# Fitting a minibinder to the loops of cysteine dioxygenase

How does a small helical protein grip a surface where greasy side chains, opposite charges and bare backbone lie side by side? That is the problem posed by this loop-rich site on a Bacillaceae cysteine dioxygenase. All structures and binding effects here are computed, not measured.

Target sequence: MQLIHNIKKAFHNLCDYDMANLISAIQSLNITLHKISPFITSPINLEYGRNVIYKSEFVEILVLNFPSKAKTLIHDHGISIGCILIVNGTLQNIKYEKNSERIEEFTEGNIFTVKKDTVHKMYNATDSTAITFHVYSPPLKDVQIYE

Starting binder: QSEREVLRHLRRLESVATDEELRAATRRRIELIEAGKLTPEDRRAFARLAARFQREYREALGDDEADQFPQVD

Co-folded model of the target and the binder:
């Protein structure tokens, strides 16, 4: 598929898998709902659809589908960093730090990041579907749950 | 990921998992899916359990297959 081929090209040649290079690679793909719609899956085990569409030694790339009111657990990302593009709809990123919450809201075209120590959940507080494109580097492993 | 694929993975996990809590929870999950009774809280509960048993999940299913199950993002 053309998208998977373009993903491979964009992420194979990175000299460093830092936040800035991940963001630039995502932007170079010009992701649209039309391009990613073949990869959108329904929720089966989780409250959201989850589809790993590319994985290498260095990155793991997913398309997530958040129906209305779907949320993740509160979690970290192990040793990985991440960049999340909102492809359709609106999603809350709820960050947890010590005894506080910080709520950020992102809409179509926005990219938000998760750092190594970020503990968060994602939540679709709207009545419409949210679709997201995720890049993690390295691939997710040993994620901790905080609920 | 289709329901048929999910059930195949869960049945395989049930058959090879060594931890009794994980095995029993996996059996219950299969029953809920087949009955069409899976709730959002059921989905969260299994995801929490799977995270506690990440190592056993990967040993039982292999890395590629385990990555398709109870992940958080």
């Amino acid at each position: 598929m053309q998208l998977i081929h373009n993903i491979k090209k964009a992420f194979h040649n990175l000299c460093d898998y830092d936040m800035a290079n991940l963001i630039s690679a995502i932007q170079s793909l010009n992701i649209t709902l039309h391009k990613i719609s073949p990869f959108i899956t329904s929720p089966i085990n989780l409250e959201y659809g989850r589809n790993v569409i590319y994985k290498s030694e260095f990155v793991e790339i997913l398309v997530l589908n958040f129906p209305s009111k779907a949320k993740t657990l509160i979690h970290d990302h192990g040793i990985s960093i991440g960049c999340i593009l909102i492809v359709n709809g609106t999603l809350q990123n709820i960050k947890y730090e010590k005894n506080s919450e910080r709520i950020e809201e992102f809409t179509e075209g926005n990219i938000f990041t998760v750092k190594k120590d970020t503990v968060h959940k994602m939540y679709n507080a709207t009545d419409s579907t949210a679709i997201t494109f995720h890049v993690y580097s390295p691939p997710l492993k040993d994620v901790q749950i905080y609920e | 990921q289709s329901e048929r694929e999910v059930l195949r993975h869960l049945r395989r996990l049930e058959s090879v998992a060594t931890d009794e809590e994980l095995r029993a929870a996996t059996r219950r999950r299969i029953e809920l899916i087949e009955a069409g009774k899976l709730t959002p809280e059921d989905r969260r509960a299994f995801a929490r359990l799977a995270a506690r048993f990440q190592r056993e999940y990967r040993e039982a299913l292999g890395d590629d297959e385990a990555d398709q199950f109870p992940q958080v993002d």

The 73-residue binder lays helix 3 across the target's loops, while its tail ends in Asp73, paired with target Arg50. Each mutant alters the running best binder, initially this one, and is compared with it.

## The helices and the terminal residue

Would you agree that p.Leu10Glu/p.Arg29Lys/p.Phe69Val makes a better binder? The prediction disagrees: it binds worse. The original residues, on helices 1, 2 and 4, all meet target Asn45, Arg29 through a hydrogen bond and the others glancingly. The mutant has no reliable pose, so disruption around Asn45 is only an inference.

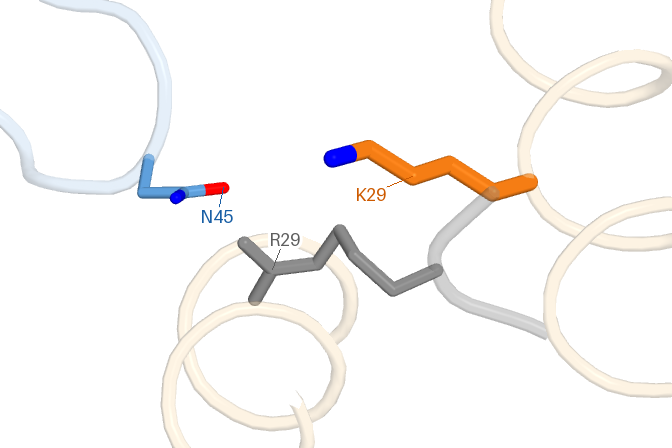
Binder p.Arg29Lys, overlaid on the earlier pose near target Asn45, with the old side chain gray, the new one orange and target residues blue. Throughout, dashed lines are the polar contacts of just the one model drawn; the text follows the consensus of the predictions, so the two can differ.

Is p.Glu3Asp/p.Arg44Lys a stronger binder? No, it is predicted to be weaker. Binder Glu3 only brushes target Ile44, but Arg44 on helix 3 forms a salt bridge with target Glu47 and rests against Leu73. Lysine keeps the charge without arginine's broad, flat tip, which may matter, though the new contacts are uncertain.

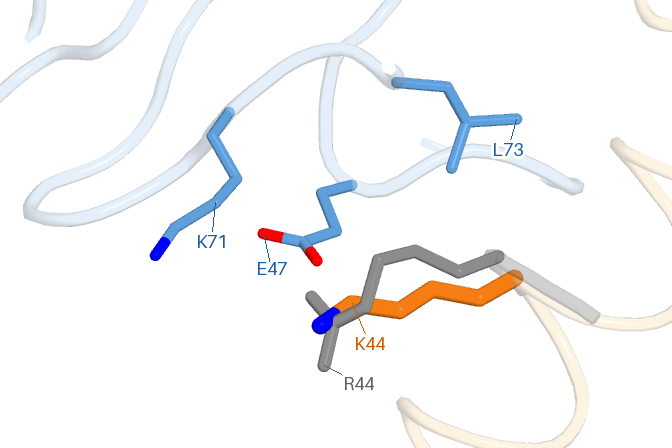
Binder p.Arg44Lys beside target Glu47, Lys71 and Leu73.

Is p.Arg58Val/p.Phe69Gly a poorer binder? Yes, it is modelled as poorer, with no dependable placement. Binder Arg58 and Phe69 merely graze target Leu140 and Asn45, respectively, so contacts explain little. Glycine might loosen helix 4.

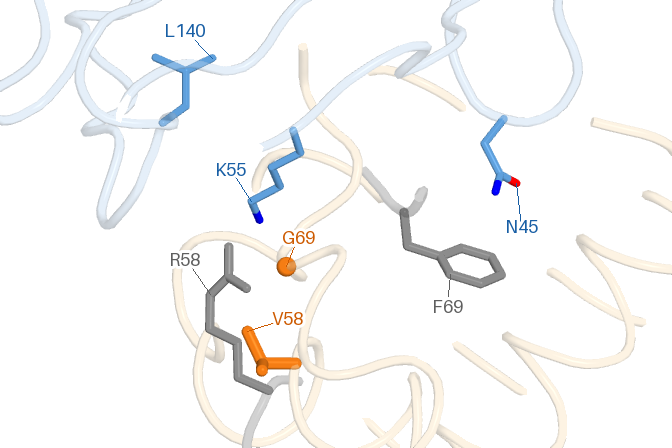
Binder p.Arg58Val/p.Phe69Gly, overlaid on the earlier pose near target Asn45, Lys55 and Leu140.

How does p.Arg58Tyr/p.Asp73Asn affect the favourability of binding? Predicted favourability goes down. Binder Arg58 is peripheral, whereas Asp73 pairs with target Arg50 and hydrogen-bonds to Tyr48. Asparagine removes the side-chain charge, but with two mutations and an unresolved pose, neither can take the blame.

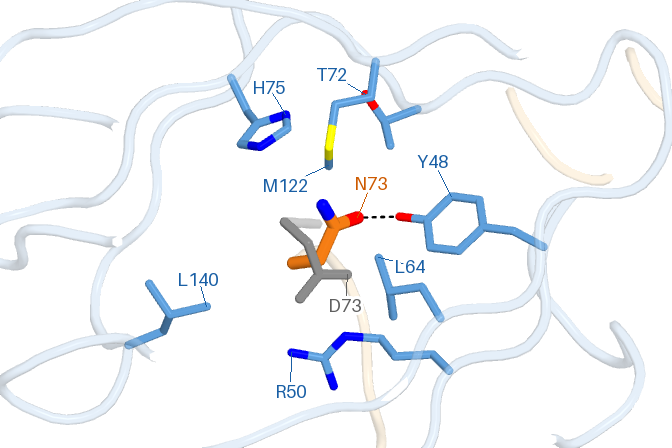
Binder p.Asp73Asn among target Tyr48, Arg50, Leu64 and His75.

## Along helix 3

Would p.Leu38Arg/p.Arg44Ala/p.Arg48Lys be a gain or a loss? A predicted loss, with no clear binding arrangement. Binder Leu38, in a loop, hardly reaches target Ile44. The two original arginines flank target Leu73 and pair with Glu47 and Glu147, so replacing them plausibly costs both packing and electrostatic attraction.

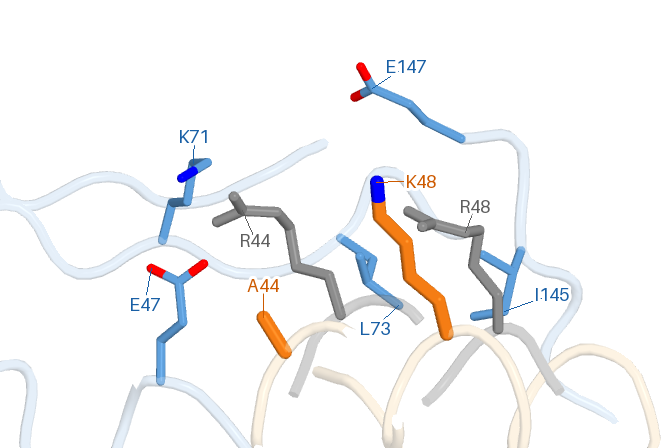
Binder p.Arg44Ala/p.Arg48Lys beside target Glu47, Leu73 and Glu147.

Suppose p.Leu38Ser/p.Ala51Arg/p.Gln54Arg is claimed to bind better: agree or disagree? Disagree; computed binding is worse. Binder Ala51 sits against target Ile145, and Gln54 hydrogen-bonds to the backbone of target Asp142 and Val143. No trustworthy pose emerges, but a long, charged arginine may suit that isoleucine poorly.

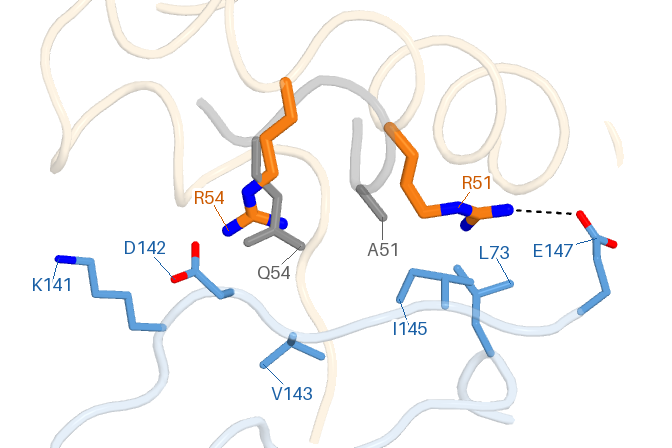
Binder p.Ala51Arg/p.Gln54Arg near target Asp142, Val143 and Ile145.

Does p.Glu3Lys/p.Arg43Tyr/p.Phe69Leu bind more strongly? No, weaker binding is expected, and its placement is uncertain. Binder Glu3 and Phe69 make marginal contact, while Arg43 hydrogen-bonds to the backbone of target Ile44 and Leu46. Tyrosine lacks arginine's array of hydrogen-bond donors, a possible cause.

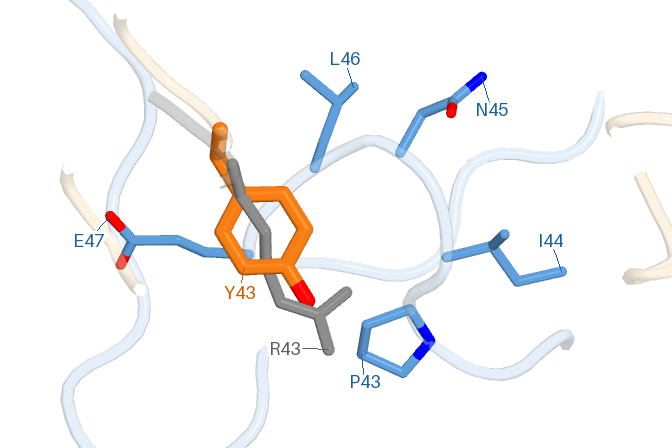
Binder p.Arg43Tyr beside target Ile44, Asn45, Leu46 and Glu47.

Is p.Arg48Trp/p.Gln54Phe/p.Phe69Asn poorer than the running best? Yes, it is predicted to be poorer. Tryptophan cannot reproduce binder Arg48's salt bridge to target Glu147, nor can phenylalanine supply binder Gln54's side-chain hydrogen bonds. Either could matter, but there is no settled pose to check.

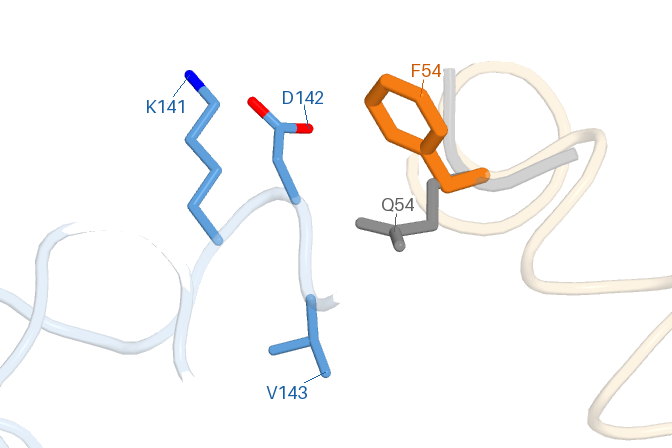
Binder p.Gln54Phe, overlaid on the earlier pose near target Lys141, Asp142 and Val143.

## The hydrophobic patch and the tail

What does p.Ala47Phe/p.Gln71Trp do to the favourability of binding? The prediction is about unchanged, so the starting design stays. Binder Phe47 keeps alanine's contact with target Leu73 and adds Asn45 and Leu46. In the tail, Trp71 trades target Tyr48 and Arg50 for Ile145. Binder Arg44 and Arg48 both leave target Leu73, so gains and losses may cancel.

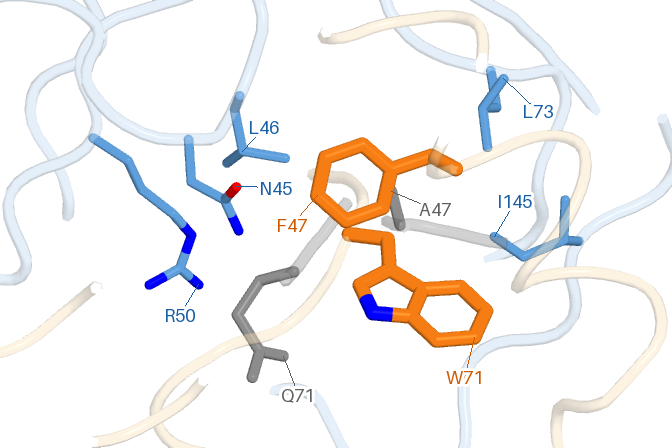
Binder p.Ala47Phe/p.Gln71Trp with target Asn45, Leu46, Arg50, Leu73 and Ile145.

Is p.Ala51Val/p.Gln54Lys/p.Val72Pro a gain or a loss? A predicted gain, and it becomes the running best. Binder Val51 still meets target Ile145, and Pro72 keeps valine's contacts with target Leu73, His75, Val143 and Ile145. Binder Lys54 gives up glutamine's hydrogen bonds to the target backbone. Fuller nonpolar packing or a stiffer tail could outweigh that, though no mutation is isolated.

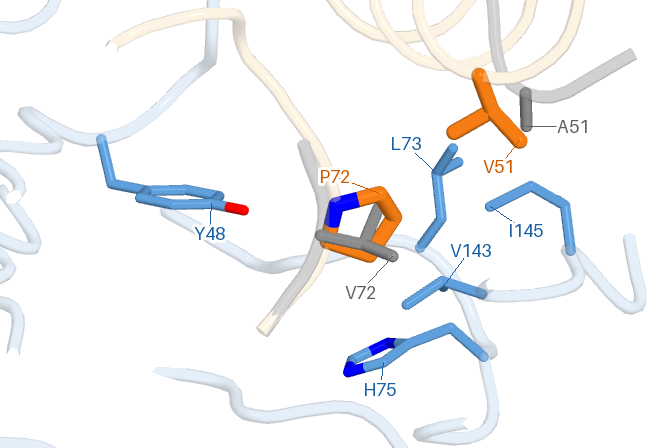
Binder p.Ala51Val/p.Val72Pro against target Leu73, His75, Val143 and Ile145.

Would you agree that p.Leu10Tyr/p.Val51Arg/p.Asp67Gly binds better? The prediction says far worse, with no credible pose. Binder Leu10 only skims target Asn45, but the other mutations put a charge where valine meets target Ile145 and remove helix 4's Asp67 salt bridge to target Lys55. Both are plausible costs.

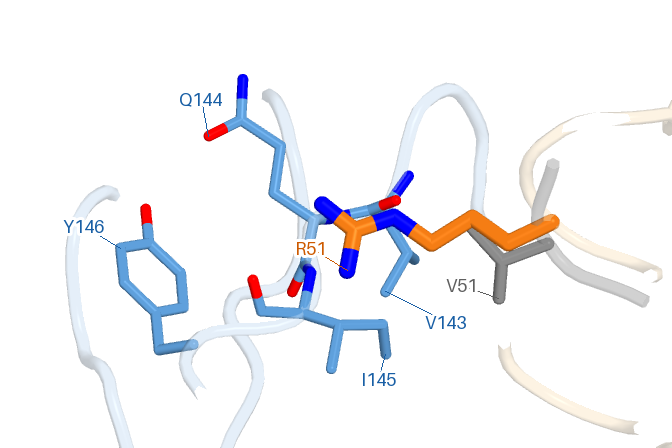
Binder p.Val51Arg, overlaid on the earlier pose near target Val143, Gln144, Ile145 and Tyr146.

## The rim and the end of the chain

Is p.Glu3Arg/p.Pro70Val a stronger binder? Yes, it is predicted to be far stronger, and both mutations carry forward. Binder Arg3 lies against target Ile44, which glutamate scarcely reached. Binder Val70 gives up proline's packing on target Asn45 and Leu46, while neighbouring binder Phe69 settles onto that asparagine. Arginine's longer reach or a rearranged helix 4 may be responsible.

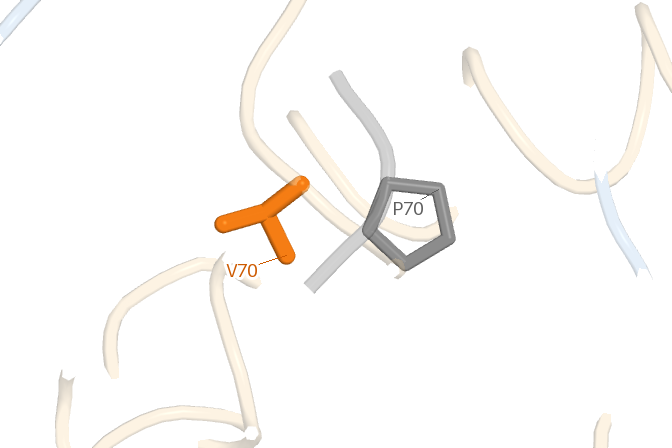
Binder p.Pro70Val, with the old binder overlaid on the new pose and no target residue near enough to draw.

Is p.Arg29Gln/p.Asp73Asn a poorer binder? No, it is modelled as better and becomes the running best. Binder position 29 stays marginal at target Asn45. Binder Asn73 exchanges aspartate's salt bridge and wider network for a hydrogen bond to target Arg50. Meanwhile, binder Gln71's backbone bonds to that arginine, and binder Asp67 pairs with target Lys55. These may compensate, but the contacts do not fully explain the gain.

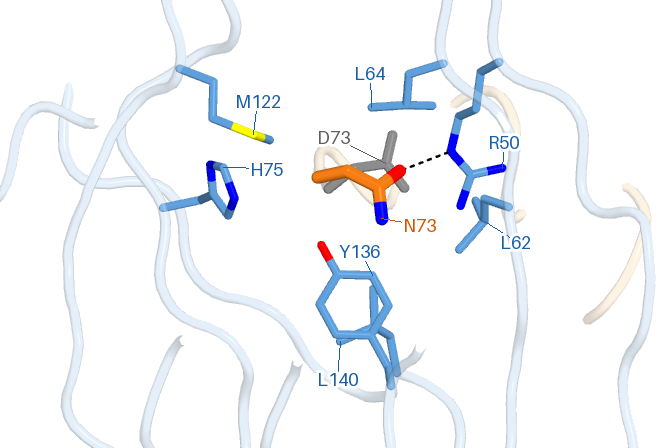
Binder p.Asp73Asn among target Arg50, Leu64, His75 and Tyr136.

## The helix face opposite target Leu73

How does p.Ser2Thr/p.Ala47Leu affect the favourability of binding? Computed favourability falls sharply. Binder position 2 still only brushes target Ile44, while Leu47 adds target Leu46 to alanine's contact with Leu73. Elsewhere, binder Val6 leaves target Asn45, and binder Gln71 loses its hydrogen bond to target Leu140, suggesting a shifted fit.

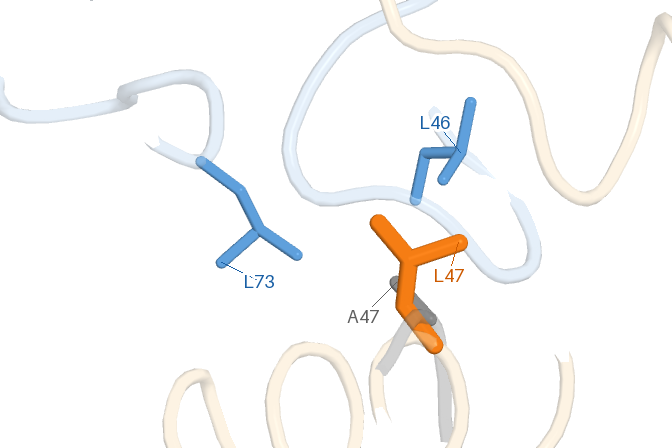
Binder p.Ala47Leu beside target Leu46 and Leu73.

Would p.Ala45Arg/p.Ala47Leu be a gain or a loss? A large predicted loss. Binder position 45 makes no lasting contact either way, and Leu47 again reaches target Leu46 and Leu73. Binder Val6 and Phe69 leave target Asn45, and the Asp67 salt bridge to target Lys55 breaks. Leucine is the shared suspect. Since phenylalanine was tolerated in an earlier mutant, shape or context probably matters more than size alone.

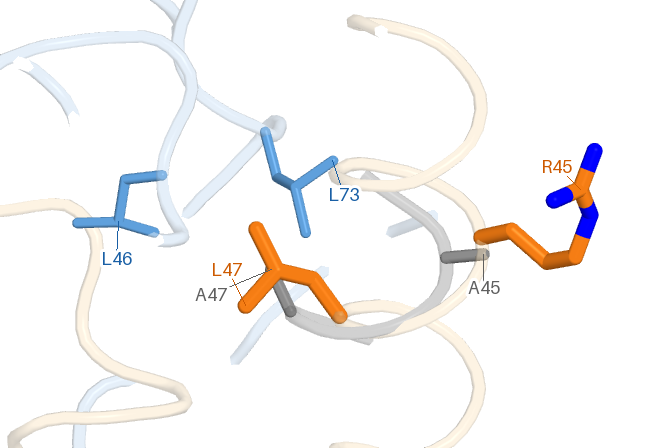
Binder p.Ala45Arg/p.Ala47Leu with target Leu46 and Leu73.

## Helix 4 and the adjoining loop

Is it fair to claim that p.Asp67Gln/p.Gln68Leu binds better? No, it is expected to bind worse. Binder Gln67 forfeits the salt bridge to target Lys55 and only grazes Leu140. Binder position 68, previously in faint contact, gains a backbone hydrogen bond to target Asn45. That apparently cannot offset the losses, which include binder Gln71's bond to target Leu140.

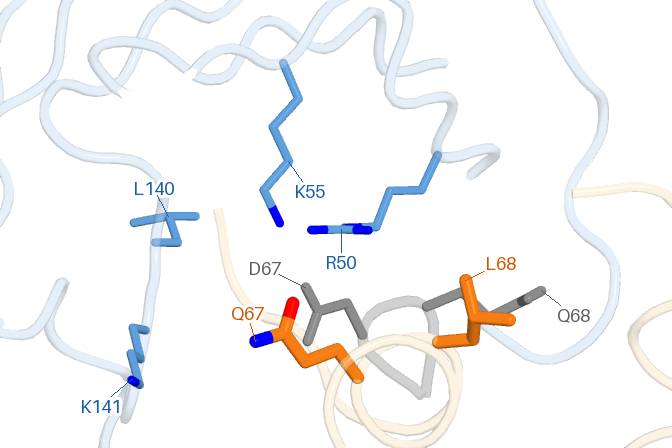
Binder p.Asp67Gln/p.Gln68Leu near target Arg50, Lys55, Leu140 and Lys141.

Is p.Arg3Trp/p.Pro40Tyr/p.Gln71Val a stronger binder? No, it is predicted to be far weaker and cannot be placed reliably. Binder Pro40 hardly meets target Glu47, but Arg3 rests on target Ile44, and Gln71 hydrogen-bonds to target Leu140's backbone. Valine's side chain cannot make that bond, which may be part of the cost.

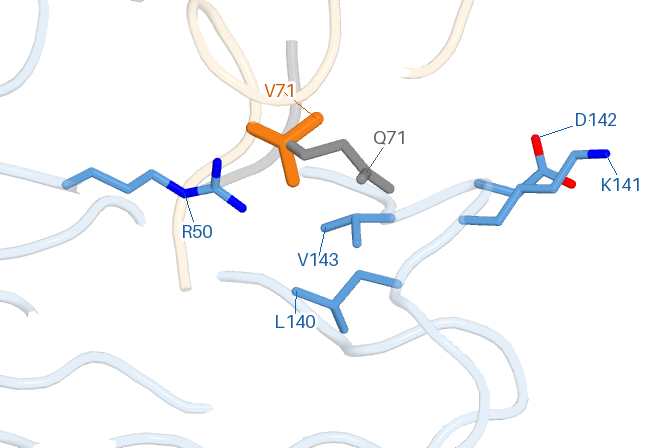
Binder p.Gln71Val near target Arg50, Leu140 and Asp142.

## The interface as a whole

The best design is p.Glu3Arg/p.Arg29Gln/p.Ala51Val/p.Gln54Lys/p.Pro70Val/p.Val72Pro/p.Asp73Asn. It has a confidently modelled interface and is predicted to bind far better than the start.

Final binder: QSRREVLRHLRRLESVATDEELRAATRRQIELIEAGKLTPEDRRAFARLAVRFKREYREALGDDEADQFVQPN

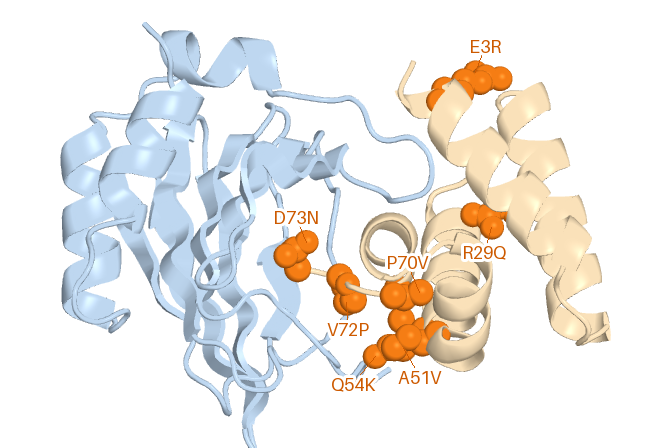
The final complex, with the target pale blue, the binder pale orange and side chains that differ from the start as orange spheres.

The predictions favour compact nonpolar side chains at the centre: binder Ala47 against target Leu73, and binder Val51 and Pro72 against target Ile145. At the rim, binder Arg3, Val6 and Phe69 cover target Ile44 and Asn45.

Around that packing, they favour complementary polar groups. Binder Arg43 hydrogen-bonds to loop backbone, while Arg44, Arg48 and Arg58 pair with target Glu47, Glu147 and Asp142, respectively. Binder Asp64 and Asp67 answer target Lys55. In the tail, binder Gln71 and Asn73 hydrogen-bond to target Arg50, with the glutamine also reaching target Leu140, so the terminal side chain need not be acidic in this setting.

The predictions argue against leucine at binder position 47, arginine at 51, removing the acid at 67, or replacing the arginines at 43, 44 and 48. Because every mutation came with others, these preferences remain inferences about combinations.